Designing an antibody Fv against a bacterial cupin protein

The target is a bacterial cupin domain-containing protein, possibly just one domain of it, with this sequence: MMNRREVCSLLPLLALTKSWAANDQTLSSRTWPFDELQAKTSGGHTTRPVVNGKISTGEHVEVHETTLDPGEMPHAPHKHAHSEFWLIREGTVELTINGQTHRLGPGGVGLATGNDHHGIKNVGTTPANYFVVAIGNME

The binder is an antibody Fv that starts as: VH: QVQLQESGPGLVKPSQTLSLTCSFSGFPLNTDAMGMGWIRQPSGKGLEWLAYIFWDDYKHYNPSLKSRLTISKDTSKNQVSLKITSVTAADTAVYFCARLTPKGVDYWGQGTLVTVSS VL: DIQMTQSTSSLSASVGDRVTITCRASQRIRNYLAWYQQKPGKAVKLLIYYASKLYSGVPSRFSGSGSGTDYTLTISSLQQEDFATYFCQQNYRFPITFGQGTKLEIK

A model of the two together, with the target as the first chain:
């Protein structure tokens, strides 16, 4: 019988993010060529989900790629118990963590640990592209 | 009224450093999604972007020239400057000050000719 | 780097003609494409941004179209003041890059 851990912590995320149901099965090894990633465009950003599930050591991992138009944010700044990395591939973003801002260009990396208040905005003149790797239980 | 005005040396000898200054008016350099920078055009040739700088000092350089370029700003004087080291005849061009936005380069200076010659 | 190609280096036309200038990107640029007009002795002018949007103060006889990798500037009824060199430019990714230009000459 599959264990249904609902992450109803999706609540009141105003921004209508469509939540992925947590998957209790351990993720299998595989690769994802860019052309296999399904783009979902909403307003000024595009998200390409990669994985959302447990790895072999039991941690929950969610990965997606985001393309973000100039001046846009994917959602309002927020916080949650799991930690997140941003791995900047293209463009220029401003990552805000607990009220402090950091400008990152291609190759830049950010980390917000659990319960840090964080947000990201494209502050450049060209589209930005980055991966998000979220680690930890998804309340 | 937005205005961009280049100032440069006119003539520079090979192997020396080329220095350019752009004075701008009609706007402050203090907003996201706006950079000031430099584009050049050799005689009879296309346009080549060189560098941009944002209000918070974040910089973009053309990677083919990056080792020779330094862009800087003086916000109190509304100026952006470019240095190109170790110039050769290939650096002879008209140099334009430019304002970069998400719409592209929305304002250009008139350009200043720099000739690299012995 | 994204290369921008304008396959026609010069074009002759008469006042009143409809003129089309093309530009191709080496990869998809999601309409982050601008068109500029350059005349000797004058500042370069932005005409079109985001492939098809007319910049403020630009006459409505100018229009832009295209998507993906292929883009077009059209002048619907050429005027005497439109004889100039026209450049495309991608604003999708640094380094920003320009087409080689198309010189529009009076016939």

Numbering runs sequentially along each chain. Binder residues are labelled VH or VL, and unlabelled residues belong to the target. All structures and binding outcomes here are computed rather than measured.

The site combines loops, including Asp69 to Gly71 and Val123 to Pro127, with strand residues such as Glu90 and Arg103. In the starting model, VH faces Thr92, Arg103 and Val123, VL faces Asp69, Glu90 and Pro127, and both reach Pro70 and Thr125. Each step makes substitutions in the parent sequence, meaning the best design so far.

Step 1 pairs VH D56T with VH P102Q. Against the target, this form is predicted to perform far worse than the parent sequence. In the parent, VH Asp56 forms a salt bridge with Arg103, and VH Pro102 in CDR-H3 rests against Pro70 and Thr125. The variant cannot be placed reliably, so the cause could be the missing charge, the loss of the rigid proline ring, or both.

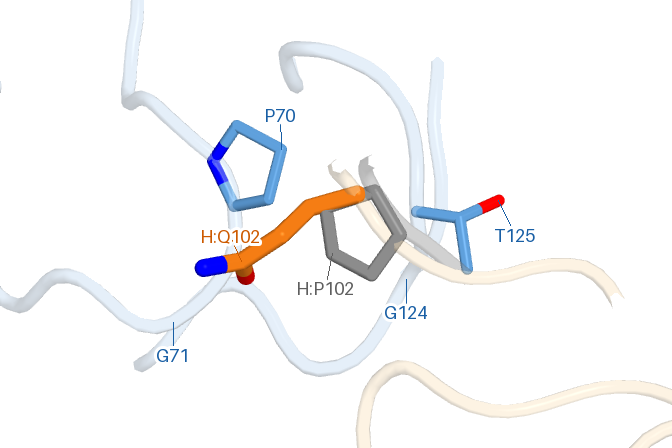
VH P102Q beside Pro70 and Thr125, with the old side chain gray, the new one orange and target residues blue. Only one of the repeated predictions is pictured each time, with dashes for its possible hydrogen bonds; some don't hold up in repeat predictions, and the text doesn't count them.

Step 2 makes VH A33N and VL F94E. Predicted affinity improves, and both are carried forward. VH Ala33 in CDR-H1 offers only a backbone hydrogen bond to Val123. Asparagine keeps it and adds side-chain hydrogen bonds to the backbone of Asn122, Val123 and Gly124. VL Phe94 lies against Thr126, whereas glutamate only grazes Thr126 and Glu90. VH Asp32 also gains a salt bridge to Arg103. An amide suits exposed loop backbone and plausibly drives the gain, but it is not tested alone.

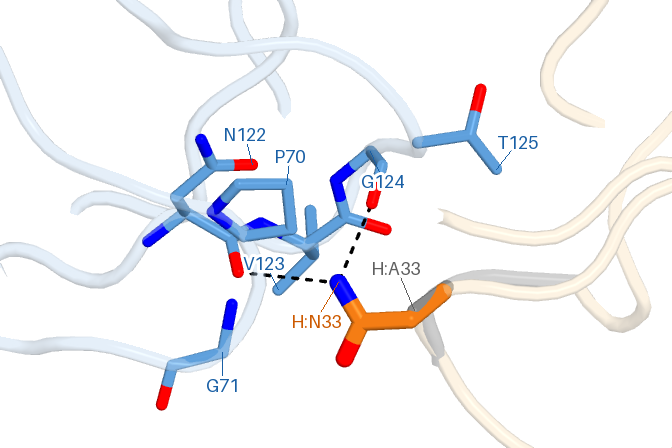
VH A33N beside Asn122, Val123 and Gly124.

Step 3 introduces VH Y58L and VL I96E. Owing to this pair, the modelled complex weakens greatly. VH Tyr58 in CDR-H2 covers Thr92 and Arg103 and hydrogen-bonds to the Gly105 backbone, while VL Ile96 just reaches Thr126. No dependable binding geometry emerges for the variant. Losing the ring may matter, as may putting a charge in a hydrophobic residue's place.

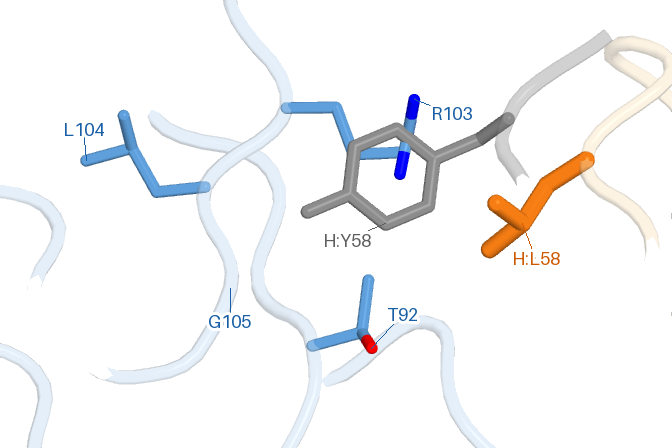
VH Y58L beside Thr92, Arg103 and Gly105.

Step 4 combines VH N33V, VH L100M and the reversion VL E94F. This form is expected to perform far worse than the parent sequence, and its position on the target is uncertain. Valine cannot make the side-chain hydrogen bonds of VH Asn33, which is a likely cost. However, the contact of VH Leu100 with Thr125 and the faint contacts of VL Glu94 are also at stake.

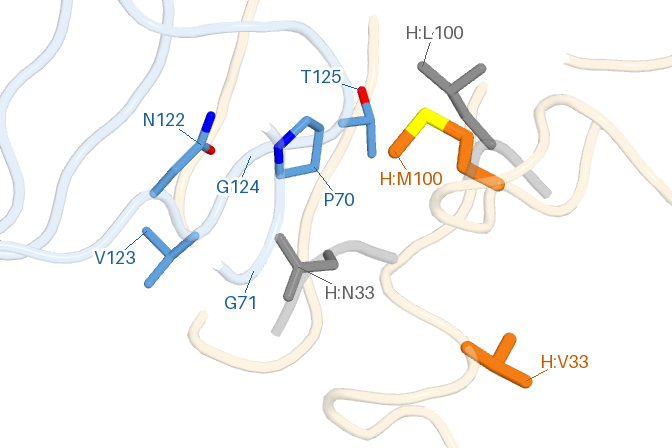
VH N33V and VH L100M beside the stretch from Asn122 to Thr125.

Step 5 makes VH W55Y, VL R30G and VL Y32F. Predicted affinity is sharply diminished, and the model settles on no trustworthy complex. In the parent, CDR-L1 holds Asp69 through a salt bridge from VL Arg30 and a hydrogen bond from VL Tyr32. Glycine and phenylalanine lack the groups for these bonds. That probably matters more than replacing VH Trp55, which only brushes Arg103.

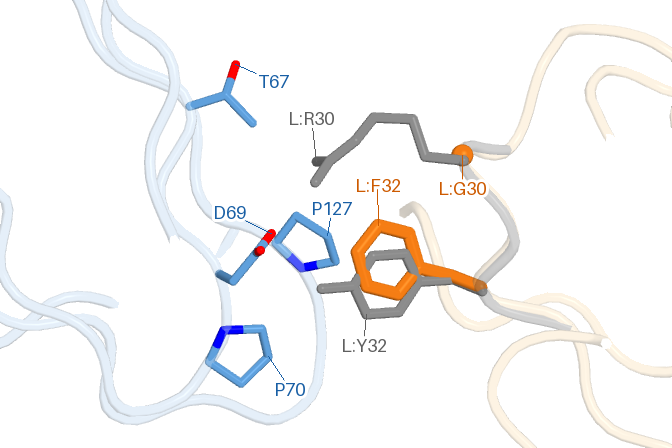
VL Y32F and VL R30G beside Asp69, Pro70 and Pro127.

Step 6 brings VH D32G, VH Y58F and VL Y32E. With these substitutions, the computed complex weakens, and the Fv binds in a different arrangement. VH Asp32 has salt bridges to Arg103 and Lys121, but glycine makes no lasting contact. VH Phe58 now meets Lys40, and VL Glu32 pairs with Arg48. Glutamate near Asp69 may disfavor the original arrangement, and the move obscures each substitution's own effect.

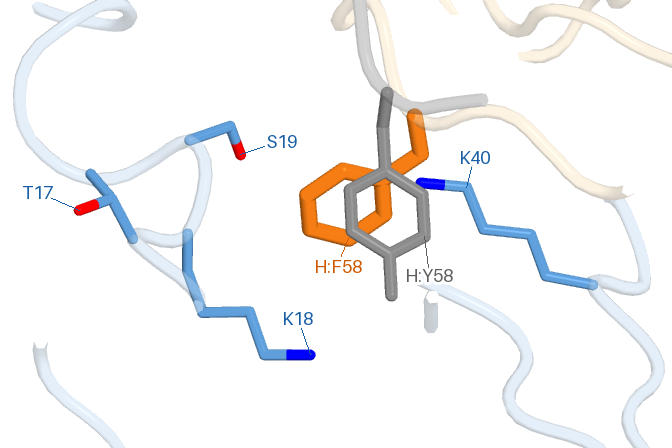
VH Y58F with Thr17, Lys18, Ser19 and Lys40.

Step 7 pairs VH D32L with VL Y92L. Against the target, this form is predicted to do much worse than the parent sequence. VH Leu32 still touches Val123 and VL Leu92 still touches Pro127, but the salt bridges to Arg103 and Lys121 are gone. VH Phe54 also loses Gly124, and VL Tyr32 loses Pro70. The aspartate's charge seems useful, even though it sits near the target's own acidic Glu94.

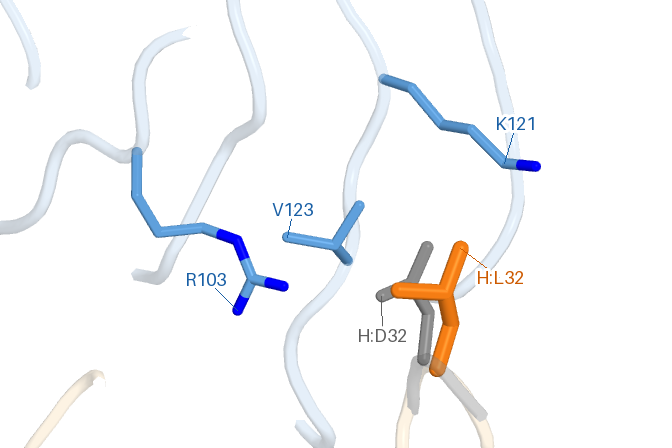
VH D32L beside Arg103, Lys121 and Val123.

Step 8 makes VH Y58I and VL Y32I. Computed affinity falls far below that of the parent sequence. VH Ile58 keeps Arg103 but gives up Thr92 and the Gly105 hydrogen bond. VL Ile32 keeps Pro127 but gives up Pro70 and the Asp69 hydrogen bond. Isoleucine lacks tyrosine's reach and hydroxyl, though the two positions need not share the cost equally.

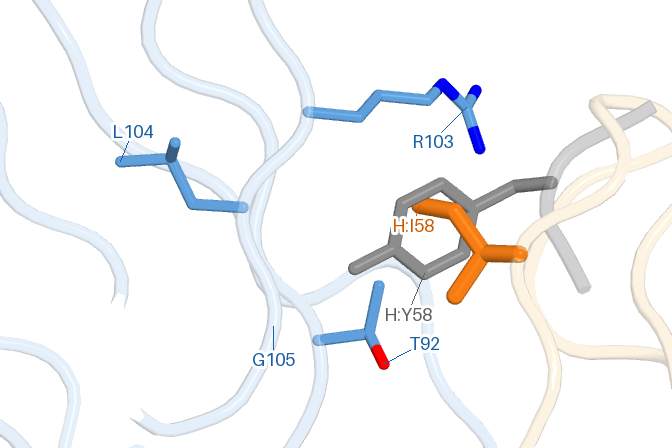
VH Y58I beside Thr92, Arg103 and Gly105.

Step 9 introduces VH Y58F and VH L100F. Owing to them, the complex is predicted to strengthen, and both join the parent sequence. VH Phe58 forgoes the hydrogen bond but lies across Thr92, Arg103, Leu104 and Gly105. VH Phe100 has less contact with Thr125 than leucine does. A better-seated ring at VH 58 is one possible explanation, although VH Phe100 may help in ways the contacts do not show.

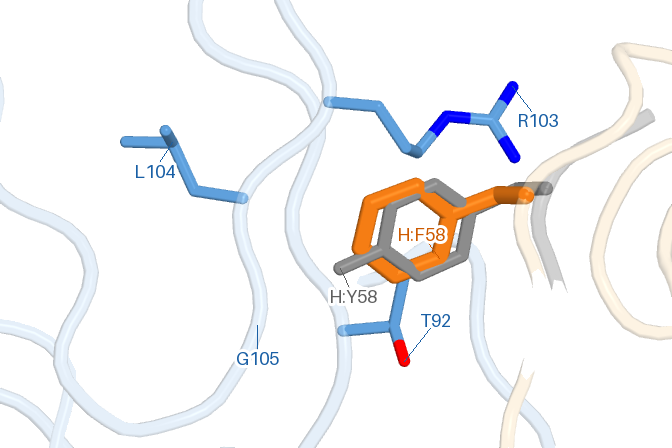
VH Y58F beside Thr92, Arg103, Leu104 and Gly105.

Step 10 combines VH G35Y and VH F58D. In the model, this form performs far worse than the parent sequence. VH Gly35 hardly reaches Thr125, whereas tyrosine presses against Gly124 and Thr125. VH Asp58 trades the ring's broad contact for a salt bridge to Arg103. Meanwhile VH Phe54 and VH Pro102 lose Thr125, and VH His60 loses its hydrogen bond to Thr92. New contacts apparently cannot make up for disturbed neighbors.

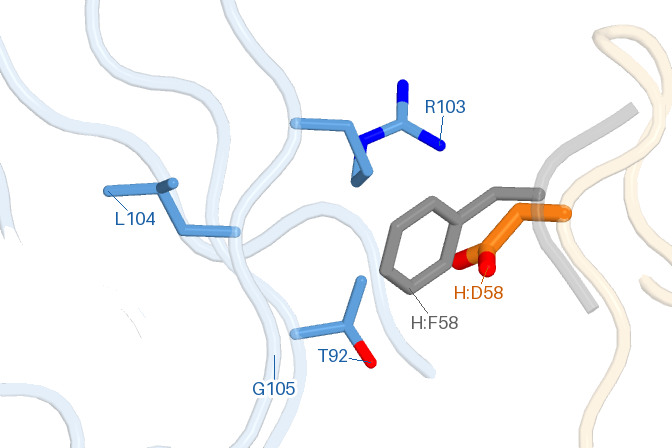
VH F58D beside Thr92, Arg103 and Leu104.

Step 11 makes VH P28L, VH F54Y and VH W55Y. Predicted affinity drops steeply. Before and after, VH 28 has no stable target contact and VH 55 only skims Arg103. The visible change is at VH 54, where phenylalanine sits against Gly124 and Thr125 but tyrosine turns to Val123 and bonds to its backbone. The hydroxyl may draw the ring out of a better position.

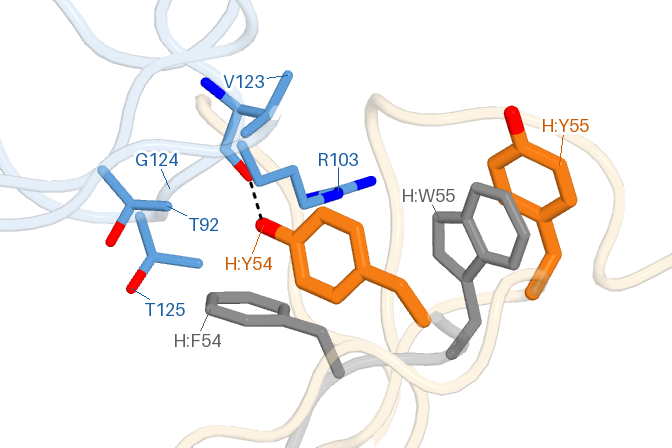
VH F54Y and VH W55Y beside Arg103, Val123, Gly124 and Thr125.

Step 12 pairs VH P102N with VL Y92M. As a result, the modelled complex weakens. VH Asn102 retains proline's contacts with Pro70 and Thr125, while VL Met92 only grazes Thr126 and Pro127. Aromatic rings stack well against proline, so losing tyrosine's contact with Pro127 may contribute, as may a more flexible CDR-H3.

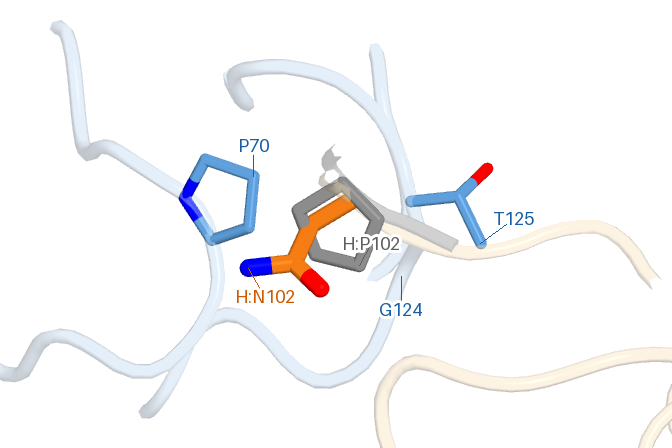
VH P102N beside Pro70, Gly124 and Thr125.

Step 13 brings VH D32E, VH G35S and VL R93E. This form is expected to perform far worse against the target, and it cannot be positioned with confidence. VL Arg93 lies against Glu90 in the parent, so reversing its charge probably causes repulsion. Lengthening VH Asp32, the partner of Arg103, or enlarging VH Gly35 beside Thr125 could also strain the fit.

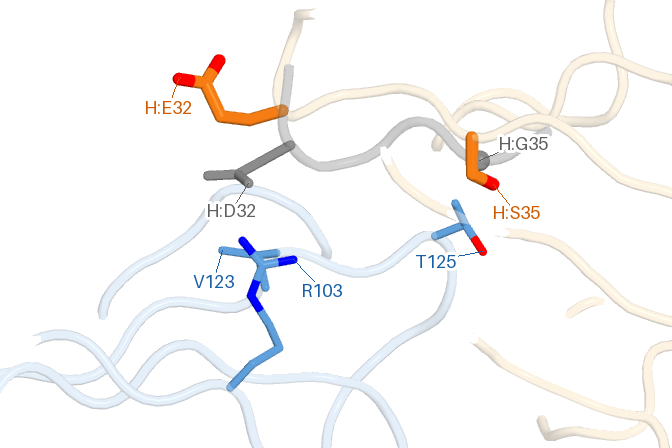
VH D32E and VH G35S beside Arg103, Val123 and Thr125.

Step 14 makes VH P28L, VH W55H and VH H60V. Computed affinity improves over the parent sequence, and all three are kept. VH 28 still has no steady partner, VH His55 skims Arg103 as tryptophan does, and VH Val60 gives up histidine's hydrogen bond to Thr92. VL Glu94 settles against Thr126, while VH Phe58 loses Gly105. These contacts do not readily explain the gain.

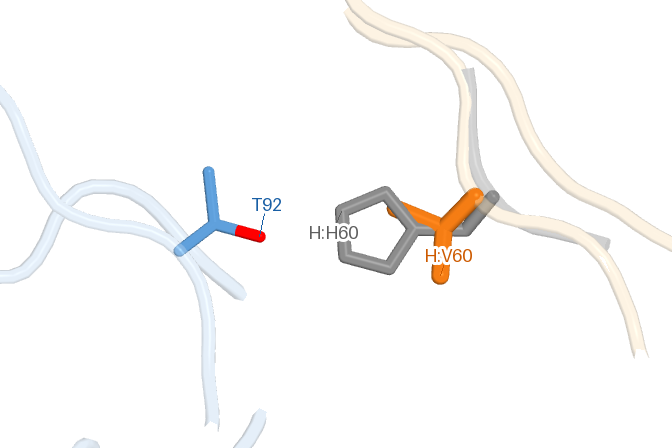
VH H60V beside Thr92.

Step 15 combines VH D56T, VH F58V and VL Y92I. With them, the complex is predicted to stay about as strong as before, and the parent sequence is retained. VH Thr56 touches Arg103 without a salt bridge, VH Val58 keeps Arg103 but not Thr92 or Leu104, and VL Ile92 preserves the Pro127 contact. VH Asp32 switches from Arg103 to Lys121, and VL Glu94 loses its packing against Thr126. The tolerance of VH D56T here suggests that VH P102Q is the costlier change in step 1, although the backgrounds differ.

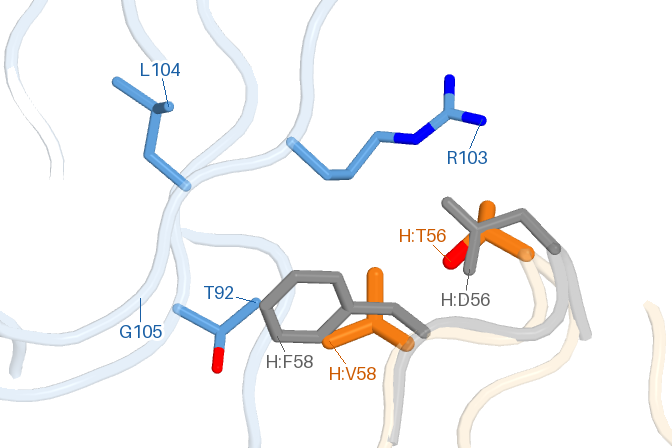
VH F58V and VH D56T beside Thr92, Arg103 and Leu104.

The best design comes from step 14 and is predicted to bind far better than the start, with a confidently modelled interface. It carries VH P28L, A33N, W55H, Y58F, H60V and L100F, plus VL F94E: VH: QVQLQESGPGLVKPSQTLSLTCSFSGFLLNTDNMGMGWIRQPSGKGLEWLAYIFHDDFKVYNPSLKSRLTISKDTSKNQVSLKITSVTAADTAVYFCARFTPKGVDYWGQGTLVTVSS VL: DIQMTQSTSSLSASVGDRVTITCRASQRIRNYLAWYQQKPGKAVKLLIYYASKLYSGVPSRFSGSGSGTDYTLTISSLQQEDFATYFCQQNYREPITFGQGTKLEIK

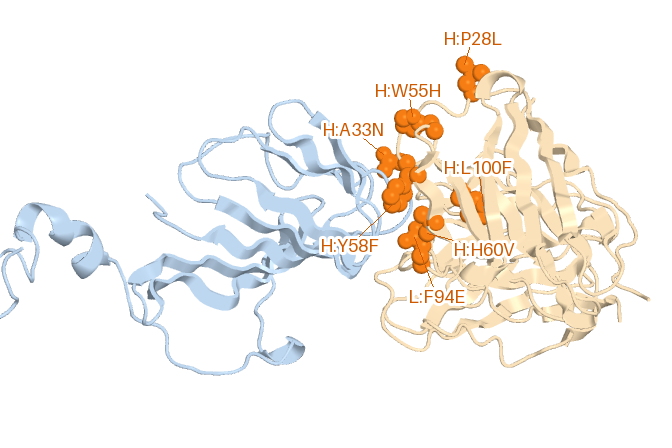
The whole final complex, with the target pale blue, the binder pale orange and side chains that differ from the start as orange spheres.

Because every step changes several residues, the lessons for single positions are inferences. Along Asn122 to Pro127, the predictions favor hydrogen bonds to the backbone from the amides of VH Asn33 and VL Asn91, and to the threonines from VH Tyr52 and VL Glu94. VH Phe54 and VH Pro102 supply close packing around Thr125, and VL 92 supplies a side chain that covers Pro127.

Around the charged residues, the predictions favor VL Arg30 and VL Tyr32 at Asp69, VL Arg93 at Glu90, and VH Asp32 within reach of Arg103 or Lys121. Phenylalanine at VH 58 suits the surface from Thr92 to Arg103 and Leu104, although it and VH Asp56 are replaceable in at least one combination. The predictions disfavor designs that strip Asp69 of its partners, put acids beside Asp69 or Glu90, enlarge VH Gly35, add a hydroxyl to VH Phe54, or replace VH Asp32, VH Asn33 or VH Pro102.